The target was the quinol monooxygenase YgiN from Rubritalea, and the sequence used may represent a single domain.

Target sequence: MHVVATIIAKPESIDLVESELKKFIAPTLKEEGCIAYDLHRDNNNPATFVFYEEWSSKDLLDKHLQSPHLTAGLAAMDGHLESVVVLELTKY

Starting minibinder, 90 residues: QNSPPKVDLKEPLGQTEMIIFVISNLLENPEVELTLEQLRTLHAAARRALRRVQRDYDTGEPRVIRIMRDLRRNIRILKRRIDEAERAMQ

This is the structural model for those sequences.
């Protein structure tokens, strides 16, 4: 299954959010079920970050979403985000 | 594990409610071992969230009262675990 997550930082928090999101990459790539985990920044909107993700199952994605490293980073970013939109996608 | 709450992640209070839920799930999961560094990070983040909620919202509103209650509970549990972990290092 594929996931697209769009994270928009508050203007004053772009550097903090970028730093925290980068910390997710290495530990997430080691998780069971993680096939792809790619972080991008919108070149025209520096506060906008996008993850392109692929997971082998919904159950393993759910385990990732409750992992200590992800929770710590999400907690550190609390109050620094304009929005988070997560699309869980089925490929045709 | 408990089902995730239905919250609006485009809204700051919704983001805070989700963070409360995922921290609580980690604290209640016996198969998860949290390092002292992770405990300190979660504790500091929960305290920052509580201060922000108290500053920015009507603390008499029922939803805000529940959020503050749940944050205070997580802070208390995290502090206890930090204290236990620090003692075990002696």
């Amino acid at each position: 299954m594929h996931v697209v997550a769009t994270i928009i930082a508050k203007p004053e928090s772009i550097d903090l959010v970028e730093s925290e999101l980068k910390k997710f990459i290495a530990p997430t790539l080691k998780e069971e079920g993680c096939i792809a985990y790619d972080l991008h920044r919108d070149n025209n909107n520096p506060a906008t970050f996008v993850f392109y993700e692929e997971w082998s199952s919904k159950d393993l994605l759910d385990k990732h979403l409750q992992s200590p490293h992800l929770t710590a980073g999400l907690a550190a970013m609390d109050g620094h985000l304009e929005s988070v939109v997560v699309l869980e996608l089925t490929k045709y | 594990q408990n089902s995730p709450p239905k919250v609006d992640l485009k809204e700051p209070l919704g983001q805070t409610e989700m963070i409360i839920f995922v921290i609580s799930n980690l604290l209640e999961n016996p198969e998860v071992e949290l390092t002292l560094e992770q405990l300190r990070t979660l504790h500091a983040a929960a305290r920052r969230a509580l201060r922000r909620v108290q500053r920015d919202y009507d603390t008499g509103e029922p939803r805000v009262i529940r959020i503050m209650r749940d944050l205070r509970r997580n802070i208390r549990i995290l502090k206890r675990r930090i204290d236990e972990a620090e003692r075990a290092m002696q």

The site comprised a largely helical stretch of the target from L65 to A76, a loop containing D78, G79 and L81, and a strand from E82 to V85. The starting binder faced it with two helices and nearby loops. Every structure and binding outcome described here was computed, and none was measured. Each mutant was compared with the parent, meaning the best design up to that point, and all substitutions were in the binder.

## Mutant 1: R48M

R48M was evaluated and was predicted to bind more weakly than the parent. R48, in helix 2, had only grazed target A75 and A76, yet with methionine the binder could not be placed reliably. Such light contacts did not explain the loss, and arginine was kept.

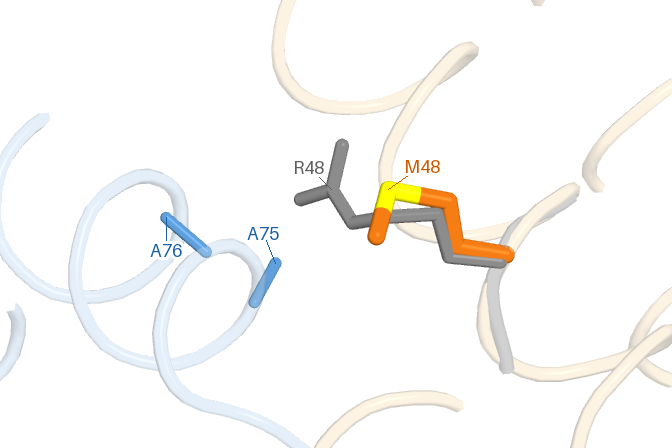
R48M beside target A75 and A76, with the old side chain in gray, the new one in orange and target residues in blue. Dashes in these pictures mark polar contacts in a single prediction; the discussion ignores those that don't recur across predictions.

## Mutant 2: Q15R+N25T

For Q15R+N25T, predicted binding was down. In the parent's helix 1, Q15 brushed target D78 and L81 through V84, while N25 hydrogen-bonded to target Q66. The mutant gave no trustworthy complex. A branched threonine may have disturbed that bond, or arginine may have fitted poorly beside the strand, but the effects could not be separated.

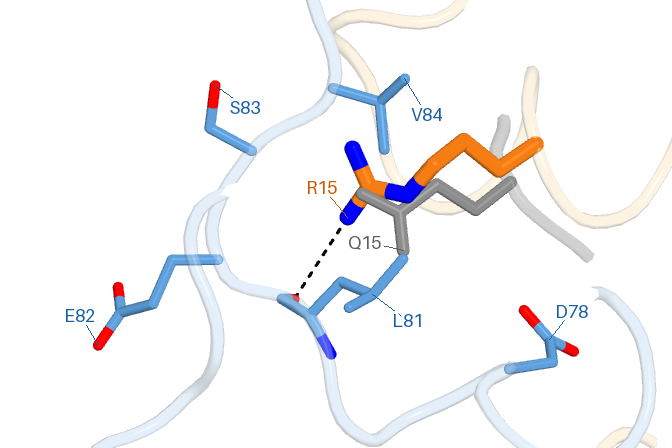
Q15R with target D78, L81, E82, S83 and V84.

## Mutant 3: Q15M+I19L

With Q15M+I19L, modelled affinity slipped. I19 in helix 1 had rested against target L74, A75 and D78. Leucine kept its hydrophobicity but moved the side-chain branch, while methionine removed the lightly engaged amide of Q15. The mutant's placement was uncertain, and either change could have been responsible.

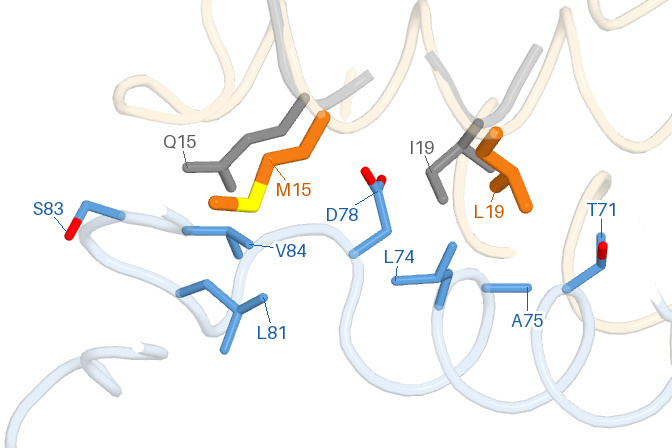
Q15M+I19L with target T71, L74, A75, D78, L81, S83 and V84.

## Mutant 4: K10M+L34R

Relative to the parent, K10M+L34R weakened the predicted association. Both positions lay in binder loops, K10 against target V85 and L34 against target P68. No dependable pose emerged. A charged arginine was plausibly a poorer partner than leucine for the nonpolar proline ring, although K10M may also have contributed.

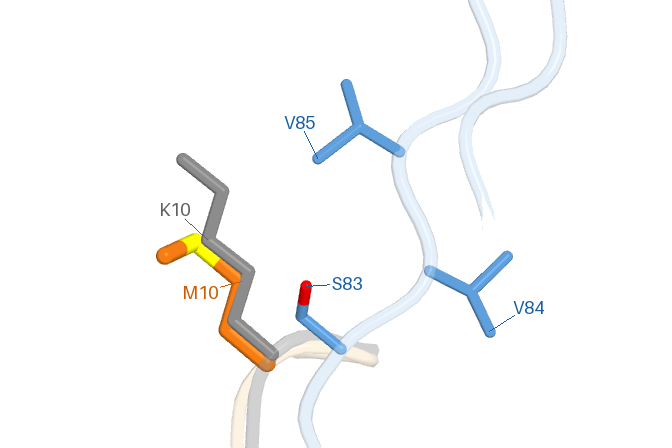
K10M, laid onto the parent's pose, with target S83, V84 and V85.

## Mutant 5: I19W

I19W was evaluated next and was expected to bind less strongly than the parent. Isoleucine had fitted against target L74, A75 and D78, whereas the tryptophan mutant had no well-defined binding mode. The bulky indole may have been hard to accommodate where helix 1 met the target helix, so I19 stayed.

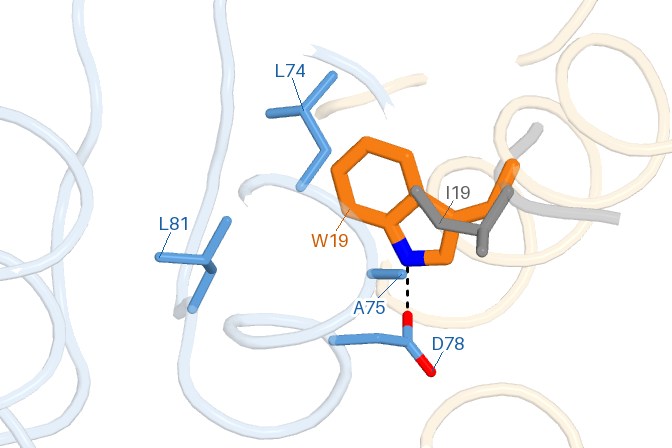
I19W with target L74, A75, D78 and L81.

## Mutant 6: A49H+R52Q

The prediction for A49H+R52Q was reduced binding. In helix 2, A49 had scarcely reached target D78, but R52 lay against target D78 and G79 and formed a salt bridge with the aspartate. The mutant could not be positioned with confidence. Neutral glutamine cannot supply that charge pairing, which offered a likely explanation, though the larger residue at 49 was not tested alone.

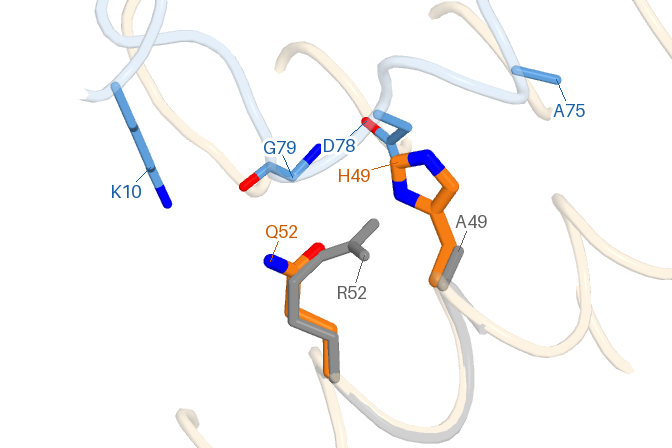
A49H+R52Q, laid onto the parent's pose, with the target's K10, A75, D78 and G79.

## Mutant 7: L26N

Where L26N was made, predicted affinity climbed. L26 in helix 1 had lain against target P68 and T71. Asparagine still touched T71, and it hydrogen-bonded both to that residue and to the backbone of target Q66. The small amide appeared to satisfy polar groups that leucine could only cover.

Elsewhere, binder N2 gained a backbone hydrogen bond with target Q66, binder F21 settled against the same glutamine, and binder V32 met target P68. The bond from binder T16 to target D78 was lost. The L26N mutant became the parent.

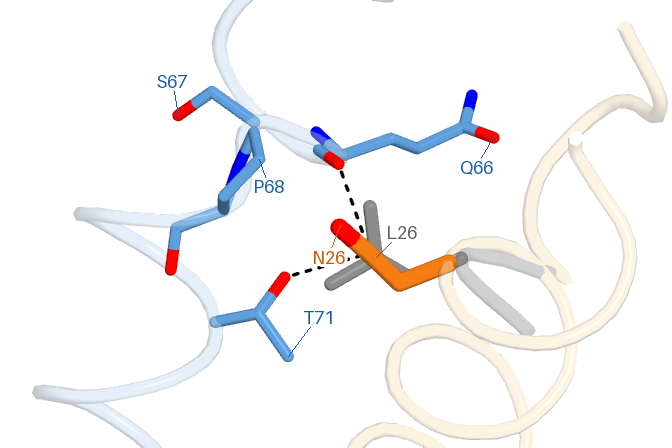
L26N with target Q66, S67, P68 and T71.

## Mutant 8: T41N

Against the new parent, T41N weakened the modelled association. T41 in helix 2 had sat against target A72, but asparagine made no consistent contact, and binder I19 lost its contact with target A75. Threonine's methyl group probably suited the small nonpolar alanine better than an amide did. T41 was retained.

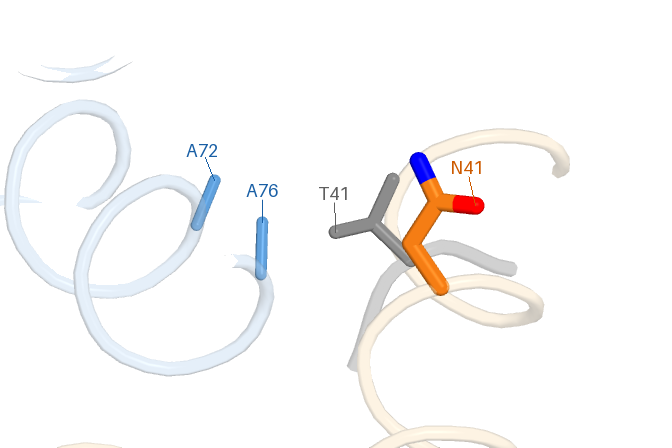
T41N with target A72 and A76.

## Mutant 9: L9Y+R48K

On evaluation, L9Y+R48K was predicted to bind far more weakly than the parent. Loop residue L9 had held target V84 through side-chain packing and a hydrogen bond between their backbones. In this parent, R48 also hydrogen-bonded to the backbone of target A75. No reliable complex was obtained for the mutant. Tyrosine may have disrupted the pairing with the strand, and the shorter lysine may have missed A75, but neither effect was isolated.

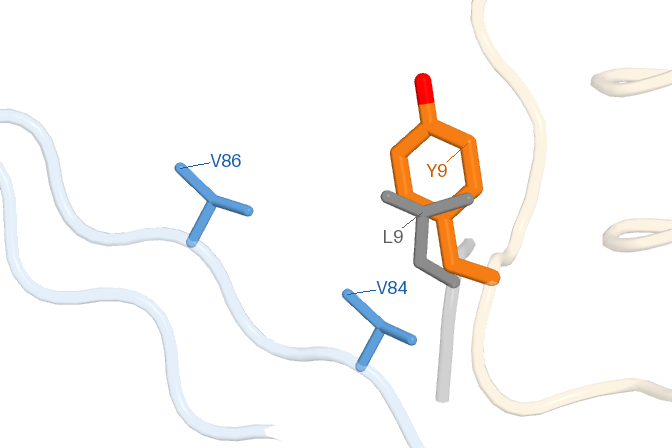
L9Y with target V84 and V86.

## Mutant 10: V22L

For V22L, computed binding was sharply up. V22 in helix 1 had contacted target T71, and the longer leucine reached target Q66 as well. Binder T16 regained its hydrogen bond to target D78, while binder N26 lost its packing against T71 but kept its hydrogen bonds. The extra carbon seemed to fill space that valine had left open. V22L was carried forward with L26N.

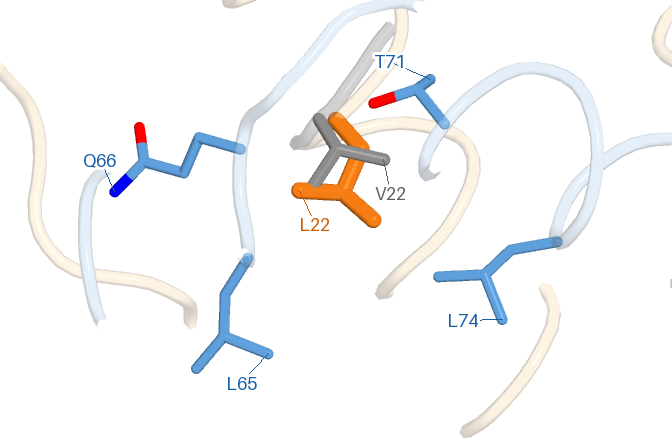
V22L with target L65, Q66, T71 and L74.

## Mutant 11: N2Q

With N2Q, predicted affinity was essentially preserved. In the current parent, this residue near the binder's N terminus only skimmed target Q66, and glutamine did the same. Lengthening an amide at the fringe of the interface apparently added nothing, so the parent stood.

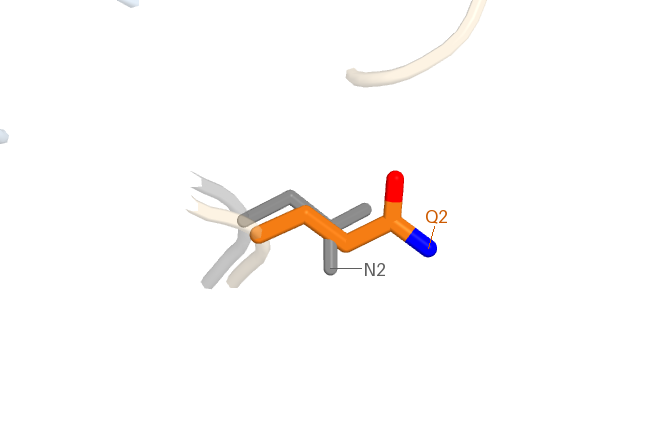
N2Q, with no target residue near enough to be drawn.

## Mutant 12: L22F

Relative to the parent, L22F greatly weakened the predicted association. Phenylalanine kept leucine's contacts with target Q66 and T71 and extended to L65 and L74, while binder K10 picked up target S83. However, binder T16 lost its hydrogen bond to target D78, and binder R52 no longer lay against target G79.

The rigid ring may have shifted the binder at the expense of its hold on the target loop. Wider local contact did not bring a better prediction, and leucine was kept.

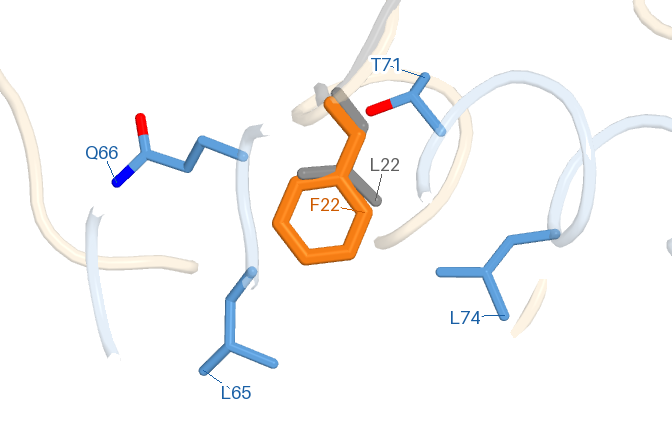
L22F with target L65, Q66, T71 and L74.

## Mutant 13: L42I

L42I was evaluated and was expected to bind about as strongly as the parent. L42 in helix 2 had touched target T71 and A72, while isoleucine reached only A72. Binder N26 resumed packing against T71, which may have offset the loss. The substitution was not adopted.

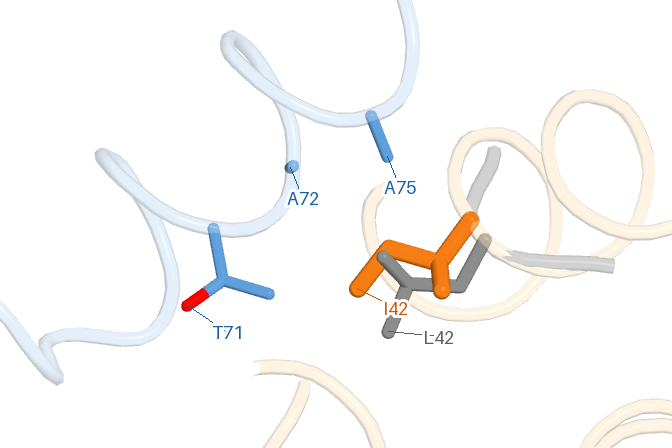
L42I with target T71, A72 and A75.

## Mutant 14: N26Q+A45Y

The call for N26Q+A45Y was a drop in predicted binding. Q26 preserved the hydrogen bonds to target T71 and the Q66 backbone, added a bond to the S67 backbone, and packed against T71 where N26 in this parent had met P68. In helix 2, Y45 kept alanine's contact with target A75 and also touched and hydrogen-bonded to target D78.

Meanwhile, binder L22 and L42 both lost target T71, and binder T41 lost target A72. One or both larger side chains may have propped the helices away from the target, trading close packing for new polar bonds. Neither was kept.

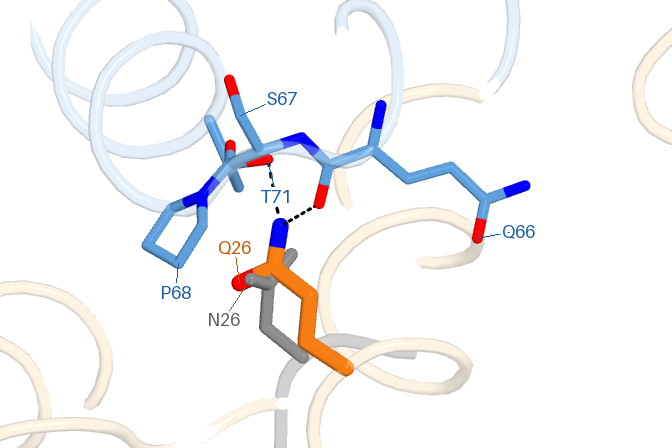
N26Q with target Q66, S67, P68 and T71.

## Mutant 15: N25S

Where N25S was made, modelled affinity held roughly steady. Serine hydrogen-bonded to target Q66 as asparagine had, suggesting that a small hydroxyl could stand in for the amide at this helix 1 position. With no clear gain, N25 remained.

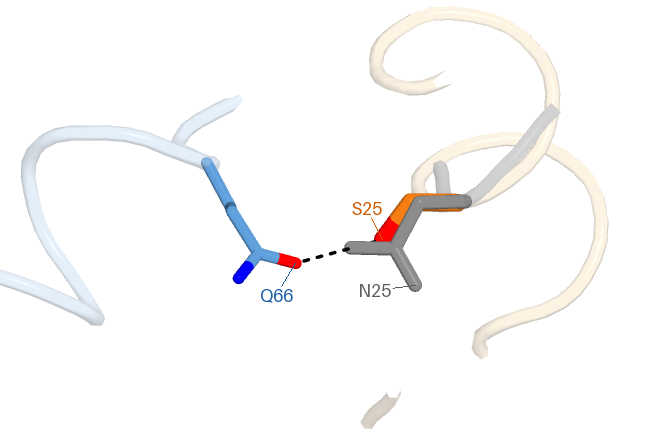
N25S with target Q66.

## Mutant 16: L9W

Compared with the parent, L9W weakened the computed association severely. Tryptophan still lay against target V84, but the hydrogen bond between the backbones was gone, as was the contact of neighbouring binder K10 with target V85. The large ring probably pushed the loop out of alignment with the target strand. This single substitution showed that position 9 was sensitive in its own right.

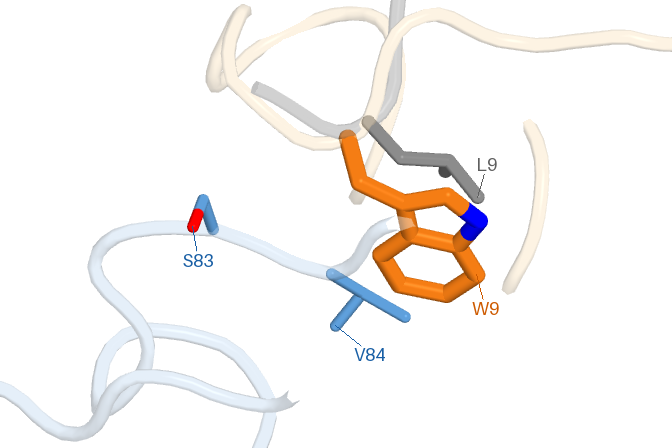
L9W with target S83 and V84.

## Mutant 17: L9F+A45M

When evaluated, L9F+A45M was predicted to bind much more weakly than the parent. L9 had paired with target V84 and A45 had sat against target A75, but the mutant yielded no credible arrangement. The result fitted the earlier losses with aromatic residues at 9, although crowding by methionine at 45 could also have played a part. The parent was unchanged.

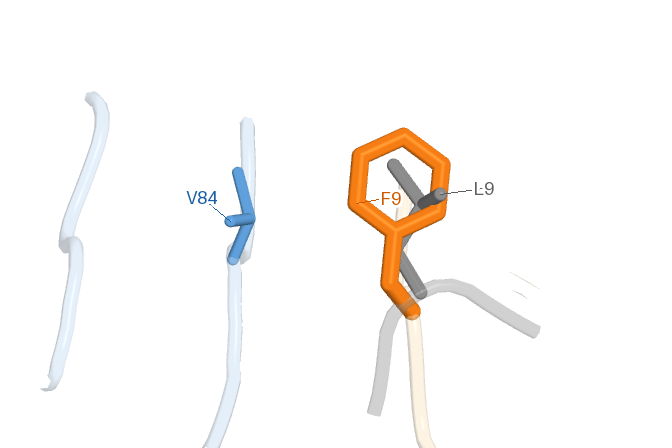
L9F with target V84.

## Mutant 18: F21W+L42M

For F21W+L42M, predicted binding was up. F21 in helix 1 made only glancing contact with target Q66 in this parent, whereas tryptophan packed against it. M42 maintained leucine's contacts with target T71 and A72, and binder Q38 gained contact with target P68. The broader indole may have covered the glutamine better, and flexible methionine may have let helix 2 settle, but the gain could not be assigned to either alone. Both were kept.

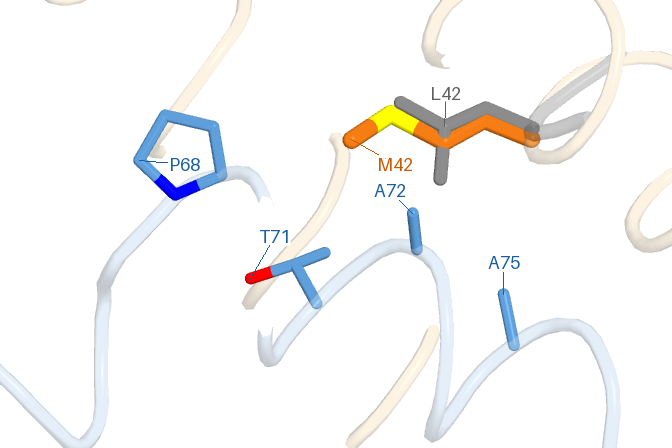
L42M with target P68, T71, A72 and A75.

## The resulting design

The best design overall was F21W+V22L+L26N+L42M. It was predicted to bind far better than the starting design, and its interface was modelled with confidence.

Final sequence: QNSPPKVDLKEPLGQTEMIIWLISNNLENPEVELTLEQLRTMHAAARRALRRVQRDYDTGEPRVIRIMRDLRRNIRILKRRIDEAERAMQ

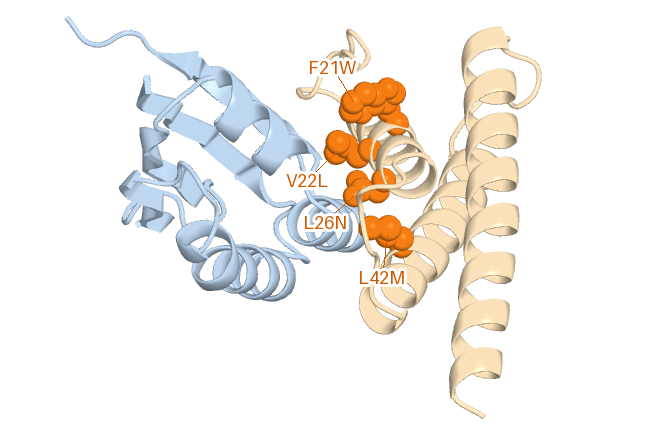
The whole final complex, with the target in pale blue, the binder in pale orange and the side chains that differ from the start as orange spheres.

## What the predictions favored

Around target Q66, P68 and T71, the predictions favored close packing combined with short polar side chains. Binder position 22 did best with leucine, ahead of both smaller valine and larger phenylalanine. Position 26 preferred asparagine to leucine, with hydrogen bonds to target T71 and the Q66 backbone, and either asparagine or serine served at 25. Binder W21 and M42 were favored as a pair.

Along target A72 to A75, the best design kept compact side chains at binder I19, T41 and A45. At the target loop, binder R52 supplied a positive charge and T16 a hydrogen bond for D78. At the target strand, binder L9 paired its backbone with V84, binder K10 lay against V85, and binder Q15 hydrogen-bonded to the E82 backbone.

The predictions argued most strongly against aromatic residues at 9 and phenylalanine at 22, and also against tryptophan at 19, asparagine at 41 and methionine in place of R48. Enlarging A45 and neutralizing R52 looked unfavorable too, though these were seen only alongside other substitutions. Added contacts were not enough when they came at the cost of the binder's existing fit against the target helix and loop.